Designing a minibinder against the acyl-CoA thioester hydrolase YbgC

An exposed β-strand edge offers backbone hydrogen bonds that water already satisfies. A binder must replace that water with well-aligned donors and acceptors while fitting its side chains to the neighboring surface. On the acyl-CoA thioester hydrolase YbgC from Salinivirgaceae, the site combines such a strand, T58 to Y64, with helical residues H23, S24, I27 and E28 and loop residues including V20, Y22 and V57.

Target sequence: MYSHATQIKVRYGETDKMGVVYHSHYIEYYEVARTECMRSLGFTYRAMEESGIILPVTKVESKYKDSLYYDDDIQVKATIQEMPGVKIKFYYDVIKDEKVVNEGFTELVFYDVNKKRPCKPPQLLLDSLKPYFSKN

Starting binder, 78 residues: DDSYLDVEVDYDEDSLEMKMKLGKFRSAILRYPRDSEIAKMFRRIYGENSSRRERVPKDGALNDGFRREFHGALRLLQ

Every structure here is a model, and every outcome comes from a computed assessment of the interface rather than a binding measurement.

At the start, the binder's third strand pairs with the target strand through the backbones of S27, I29 and R31. Its first helix lies against target V20, Y22, H23 and Y64, and its second reaches Y22, H23, I27, E28, V57 and V60. Each variant is built on and compared with the incumbent, the best design so far. Mutations always refer to the binder.

The first mutation is F25H, in the loop before the pairing strand, where phenylalanine only grazes target T58. Predicted affinity is lower. Histidine grazes T58 too, so the contacts do not explain the loss. The starting design remains the incumbent.

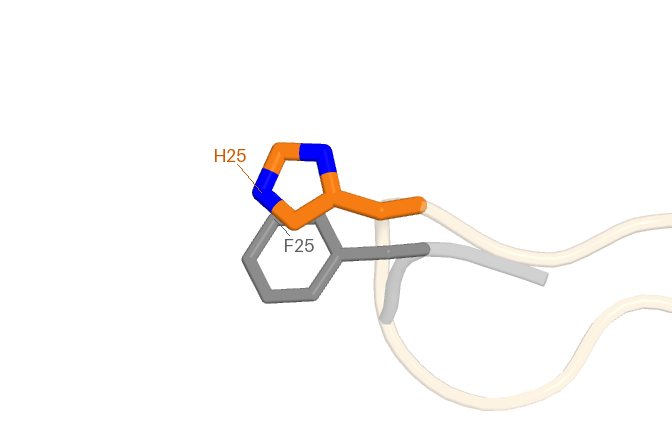
F25H, with the old side chain gray and the new one orange; target residues, blue in the close-ups, are too distant to appear here. Only one of the repeated predictions is pictured each time, with dashes for its possible hydrogen bonds; only those that persist from model to model count as bonds in the text.

R31A alters a strand residue whose backbone hydrogen-bonds to target S62 and Y64 and which lies against K63. The variant is a much poorer predicted binder, and the complex cannot be modelled with confidence. Alanine can make the same backbone bonds, which suggests that the arginine side chain matters, perhaps by covering K63 or by favoring a strand more than alanine does.

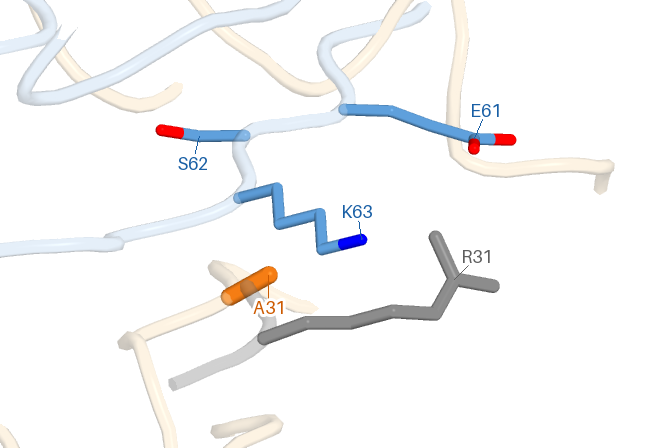
R31A laid onto the earlier design's pose, with target E61, S62 and K63.

In the first helix, I38T changes an isoleucine that rests on target Y64. The mutation is predicted to be deleterious. Threonine touches and hydrogen-bonds to target H23 but gives up Y64. A hydrogen bond that competes with water probably cannot repay the loss of nonpolar packing on an aromatic ring.

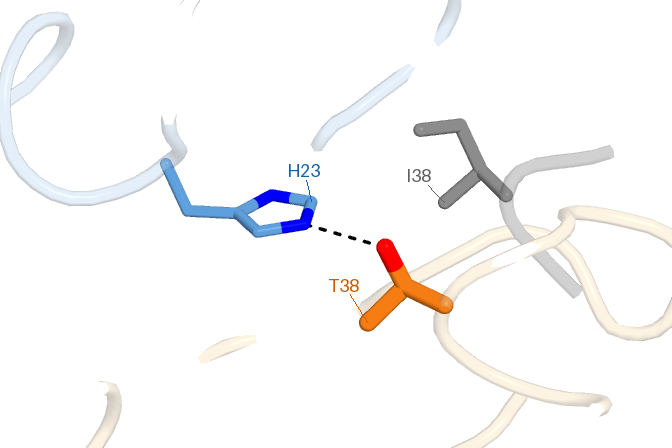
I38T beside target H23, with the old binder laid onto the new pose.

E69D shortens an acidic side chain in the second helix that lies against target H23. This variant is a poorer predicted binder. Aspartate forms hydrogen bonds involving the backbone at target Y22 and H23, but the packing on H23 disappears. Since the charge is unchanged, glutamate's extra reach or its greater preference for a helix may account for the difference.

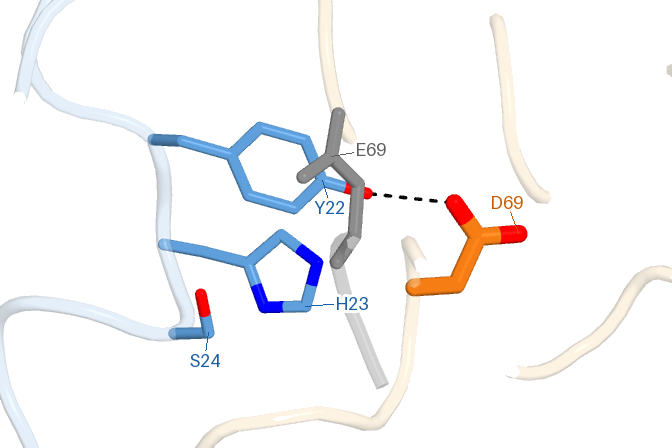
E69D with target Y22, H23 and S24.

Near the end of the same helix, L77F replaces a leucine that only brushes target V57 and V60. Predicted affinity is higher. The ring settles onto both valines, although binder I29 loses its contact with target E61. The larger side chain likely covers nonpolar surface that leucine hardly reaches. L77F is carried forward in the new incumbent.

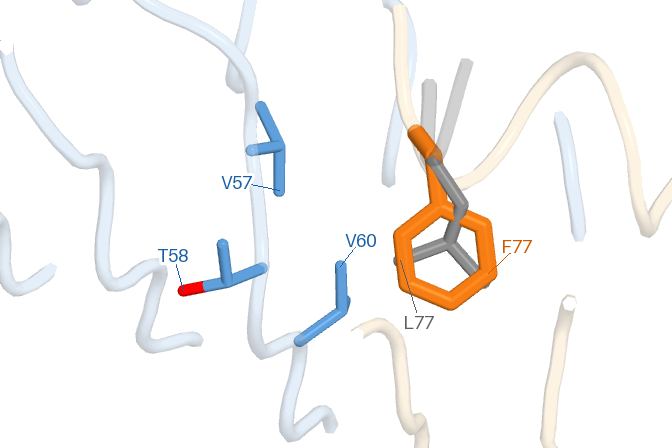
L77F with target V57, T58 and V60.

I29V removes a methylene from the middle of the pairing strand, where the residue's backbone bonds to target V60 and S62. Predicted affinity is far lower. Valine keeps those bonds and touches target E61, but the binder shifts: its I38 leaves target Y64, and its M41 leaves V20 and Y22. Valine suits strands well, so a likelier cause is that isoleucine's bulk helps hold the first helix in position.

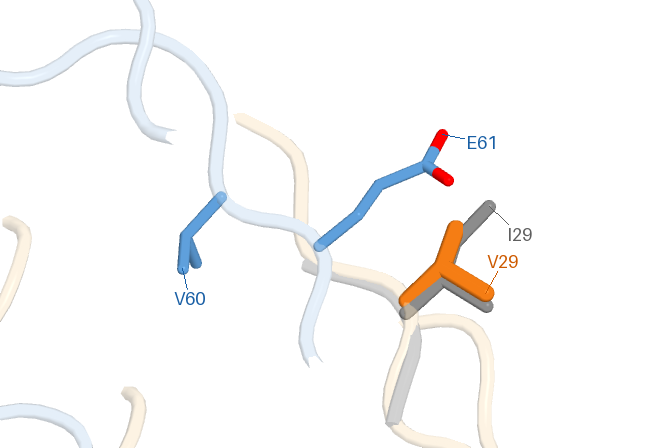
I29V with target V60 and E61.

Next door, A28M lengthens a residue that makes only glancing contact with target V60. The result is a better predicted binder. Methionine lies against V60, plausibly burying more of it with a flexible, nonpolar chain. Elsewhere, binder R31 gains a salt bridge to target E61, I29 regains its contact with E61, and E69 hydrogen-bonds to Y22, while binder M41, F42 and Y46 lose contacts with V20, Y64 and H23, respectively. The benefit may therefore include some resettling of the interface. The incumbent now carries L77F+A28M.

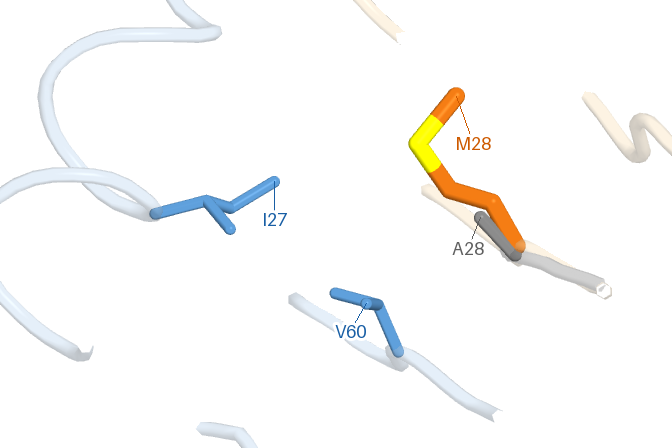
A28M with target I27 and V60.

E37R reverses the charge of a first-helix residue that leans on target V20. The mutation is predicted to be neutral. Arginine keeps the V20 contact and adds a salt bridge to target D16. Both side chains offer methylenes to the valine, and an exposed ion pair may earn little more than it costs in lost hydration and mobility. The incumbent keeps E37.

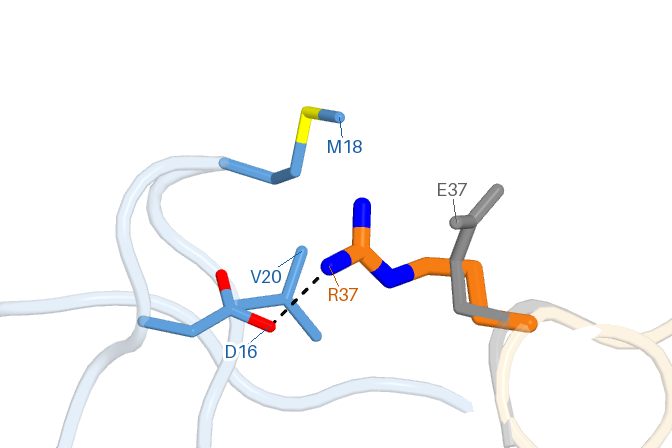
E37R with target D16, M18 and V20.

F25H is now made on the double mutant, where phenylalanine still just skims target T58. In this background, predicted affinity is much lower. Histidine skims T58 as well, but binder I38, M41 and F42 lose their contacts with target Y64, Y22 and H23, respectively, and binder Y32 moves onto H23 and Y64. These distant changes suggest that F25 helps organize the binder itself.

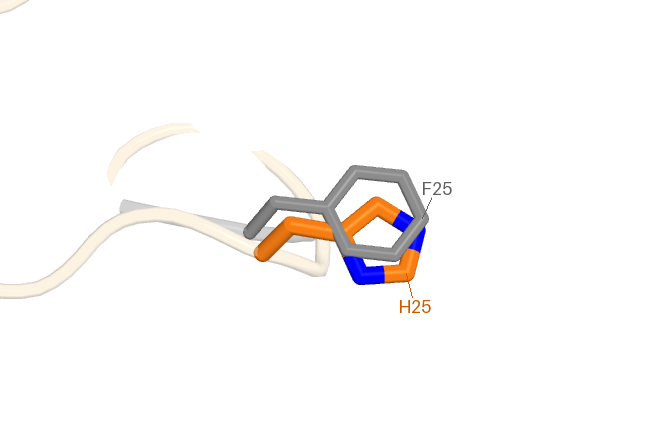
F25H, with no target residue near enough to be drawn.

F70R puts a charge at a second-helix position that has no lasting contact with the target. It is predicted to be strongly deleterious, and no reliable binding arrangement emerges. Interface contacts cannot explain this. Phenylalanine may belong to the binder's hydrophobic core, where arginine would be hard to accommodate.

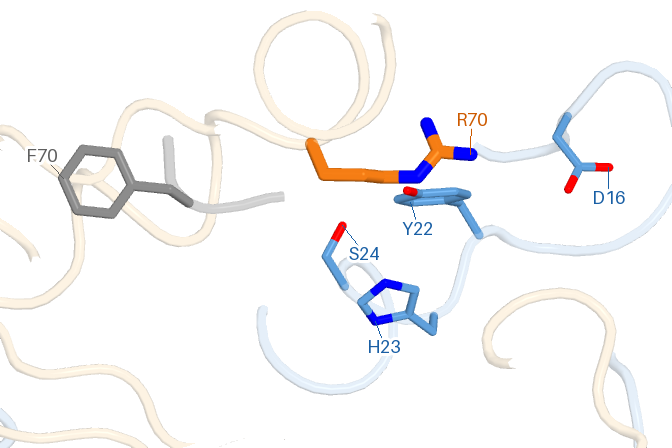
F70R laid onto the earlier design's pose, with target D16, Y22, H23 and S24.

R68K exchanges one basic residue for another in that helix. R68 touches target Y22 in the starting design but has no persistent target contact in the incumbent. Predicted affinity is lower. Lysine also makes no persistent contact, while binder E69 loses its hydrogen bonds to target Y22 and H23, R31 leaves K63, and the contacts lost with A28M return. Arginine may help orient its neighbor E69, though the evidence is indirect.

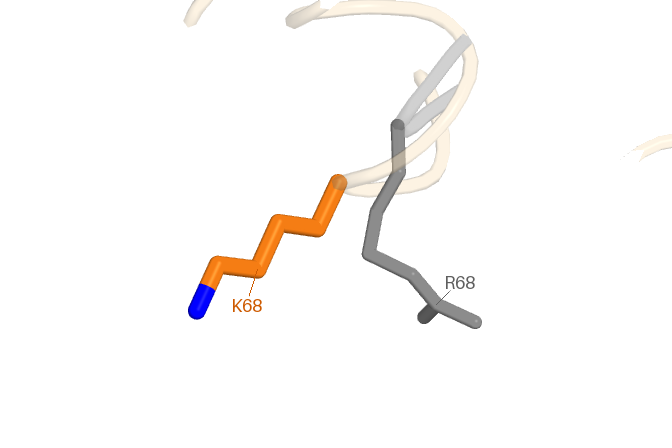
R68K, with no target residue within drawing distance.

F25M puts a flexible, nonpolar chain in place of the ring that grazes target T58. The variant is a far poorer predicted binder, and its placement on the target is uncertain. Taken with the histidine results, this suggests that neither hydrophobicity nor a ring alone is enough at position 25.

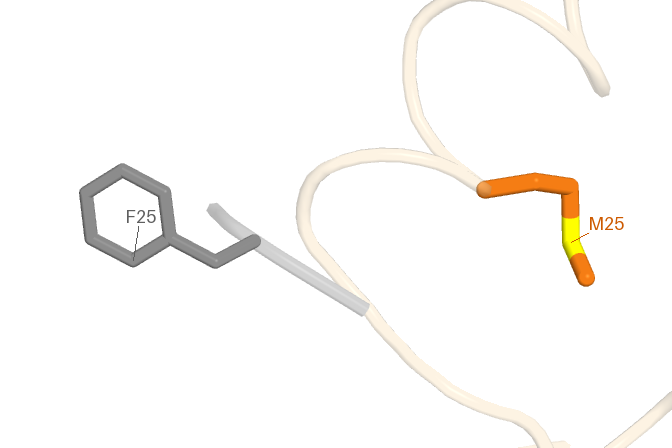
F25M laid onto the earlier design's pose, with no target residue close enough to show.

L76F enlarges a second-helix residue that sits against target S24 and I27 in the incumbent. Predicted affinity is much lower. The ring keeps I27 but trades S24 for E28. Binder I38, M41 and F42 again lose contacts, while binder Y32 meets target H23 and Y64 and R68 meets Y22. Leucine apparently fits its space already, so the substitution that is favorable at position 77 may here crowd the target helix.

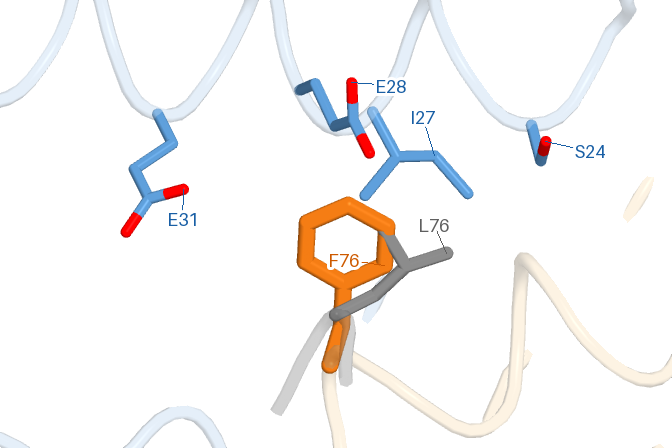
L76F with target S24, I27, E28 and E31.

S27Y places a large aromatic side chain on the strand residue whose backbone bonds to target T58 and V60. This mutation is predicted to be highly deleterious, and the model yields no trustworthy complex. Tyrosine is generally comfortable in strands, so lack of room is a reasonable guess, although no clash can be confirmed.

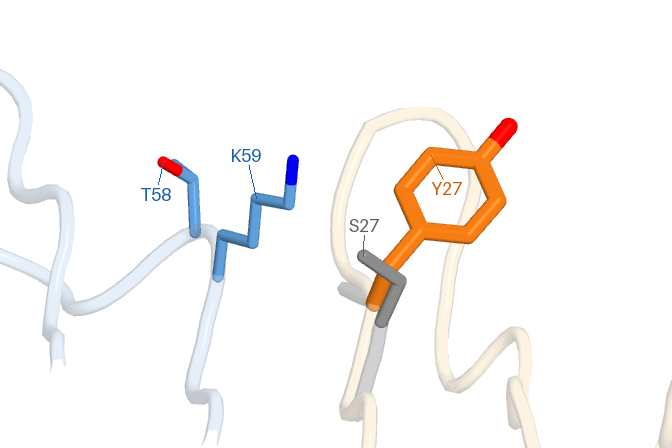
S27Y with target T58 and K59.

F25S replaces the loop phenylalanine, with its marginal contact to target T58, by a small polar residue. The variant is a much poorer predicted binder. Serine retains the marginal contact, but binder I38, M41 and F42 lose the same partners as with histidine, and Y32 again moves onto the target. All the replacements at this position fit the inference that a large, rigid, nonpolar ring supports the binder's shape.

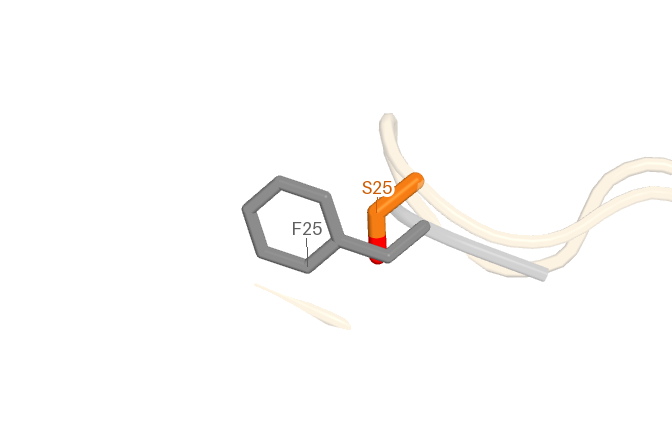
F25S, with no target residue near enough to appear.

I29T introduces a hydroxyl where isoleucine pairs with target V60 and S62 and touches E61. Predicted affinity is far lower. Threonine preserves all these contacts, yet the binder shifts, breaking the salt bridge from its R31 to target E61 and taking I38 off Y64 and M41 off Y22. Valine and threonine are both β-branched like isoleucine but smaller, which points to lost nonpolar volume as the shared problem.

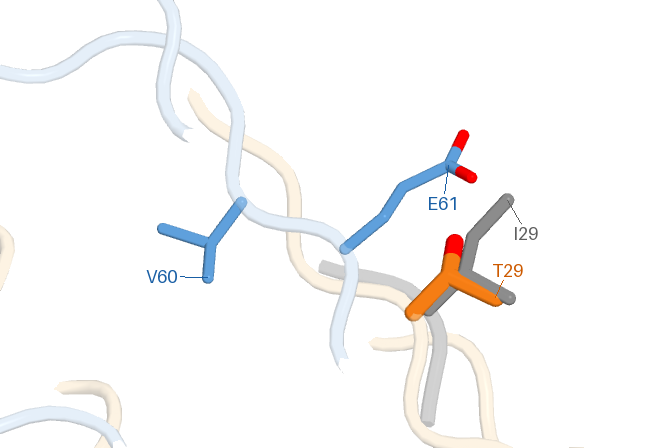
I29T with target V60 and E61.

The best design overall is L77F+A28M. It is a far better predicted binder than the starting design, and its interface is modelled with confidence.

Final sequence: DDSYLDVEVDYDEDSLEMKMKLGKFRSMILRYPRDSEIAKMFRRIYGENSSRRERVPKDGALNDGFRREFHGALRLFQ

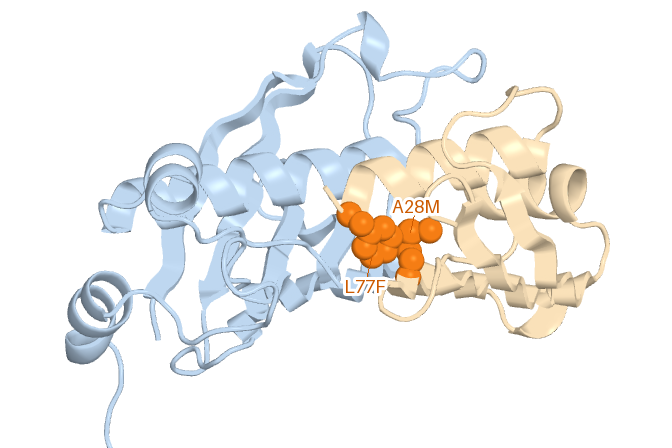
The final complex, with the target pale blue, the binder pale orange and the mutated side chains M28 and F77 as orange spheres.

For this target, the predictions favor backbone pairing from binder positions 27, 29 and 31 to the target strand between T58 and Y64, reinforced by nonpolar cover of target V57 and V60. Methionine at binder position 28 and phenylalanine at 77 supply that cover. Along the strand, they favor small serine at 27, isoleucine at 29, and arginine at 31 to reach target E61 and K63. In the helices, they favor isoleucine at 38 against target Y64 and H23, glutamate at 69 beside Y22 and H23, and leucine at 76 against S24 and I27. Position 37 tolerates either glutamate or arginine.

The predictions disfavor aromatic bulk at 27 or 76, shorter side chains at 29, 31, 38 or 69, and trading nonpolar packing for a hydrogen bond. They also favor keeping binder F25, R68 and F70, which touch the target little or not at all but may hold the contacting residues in place.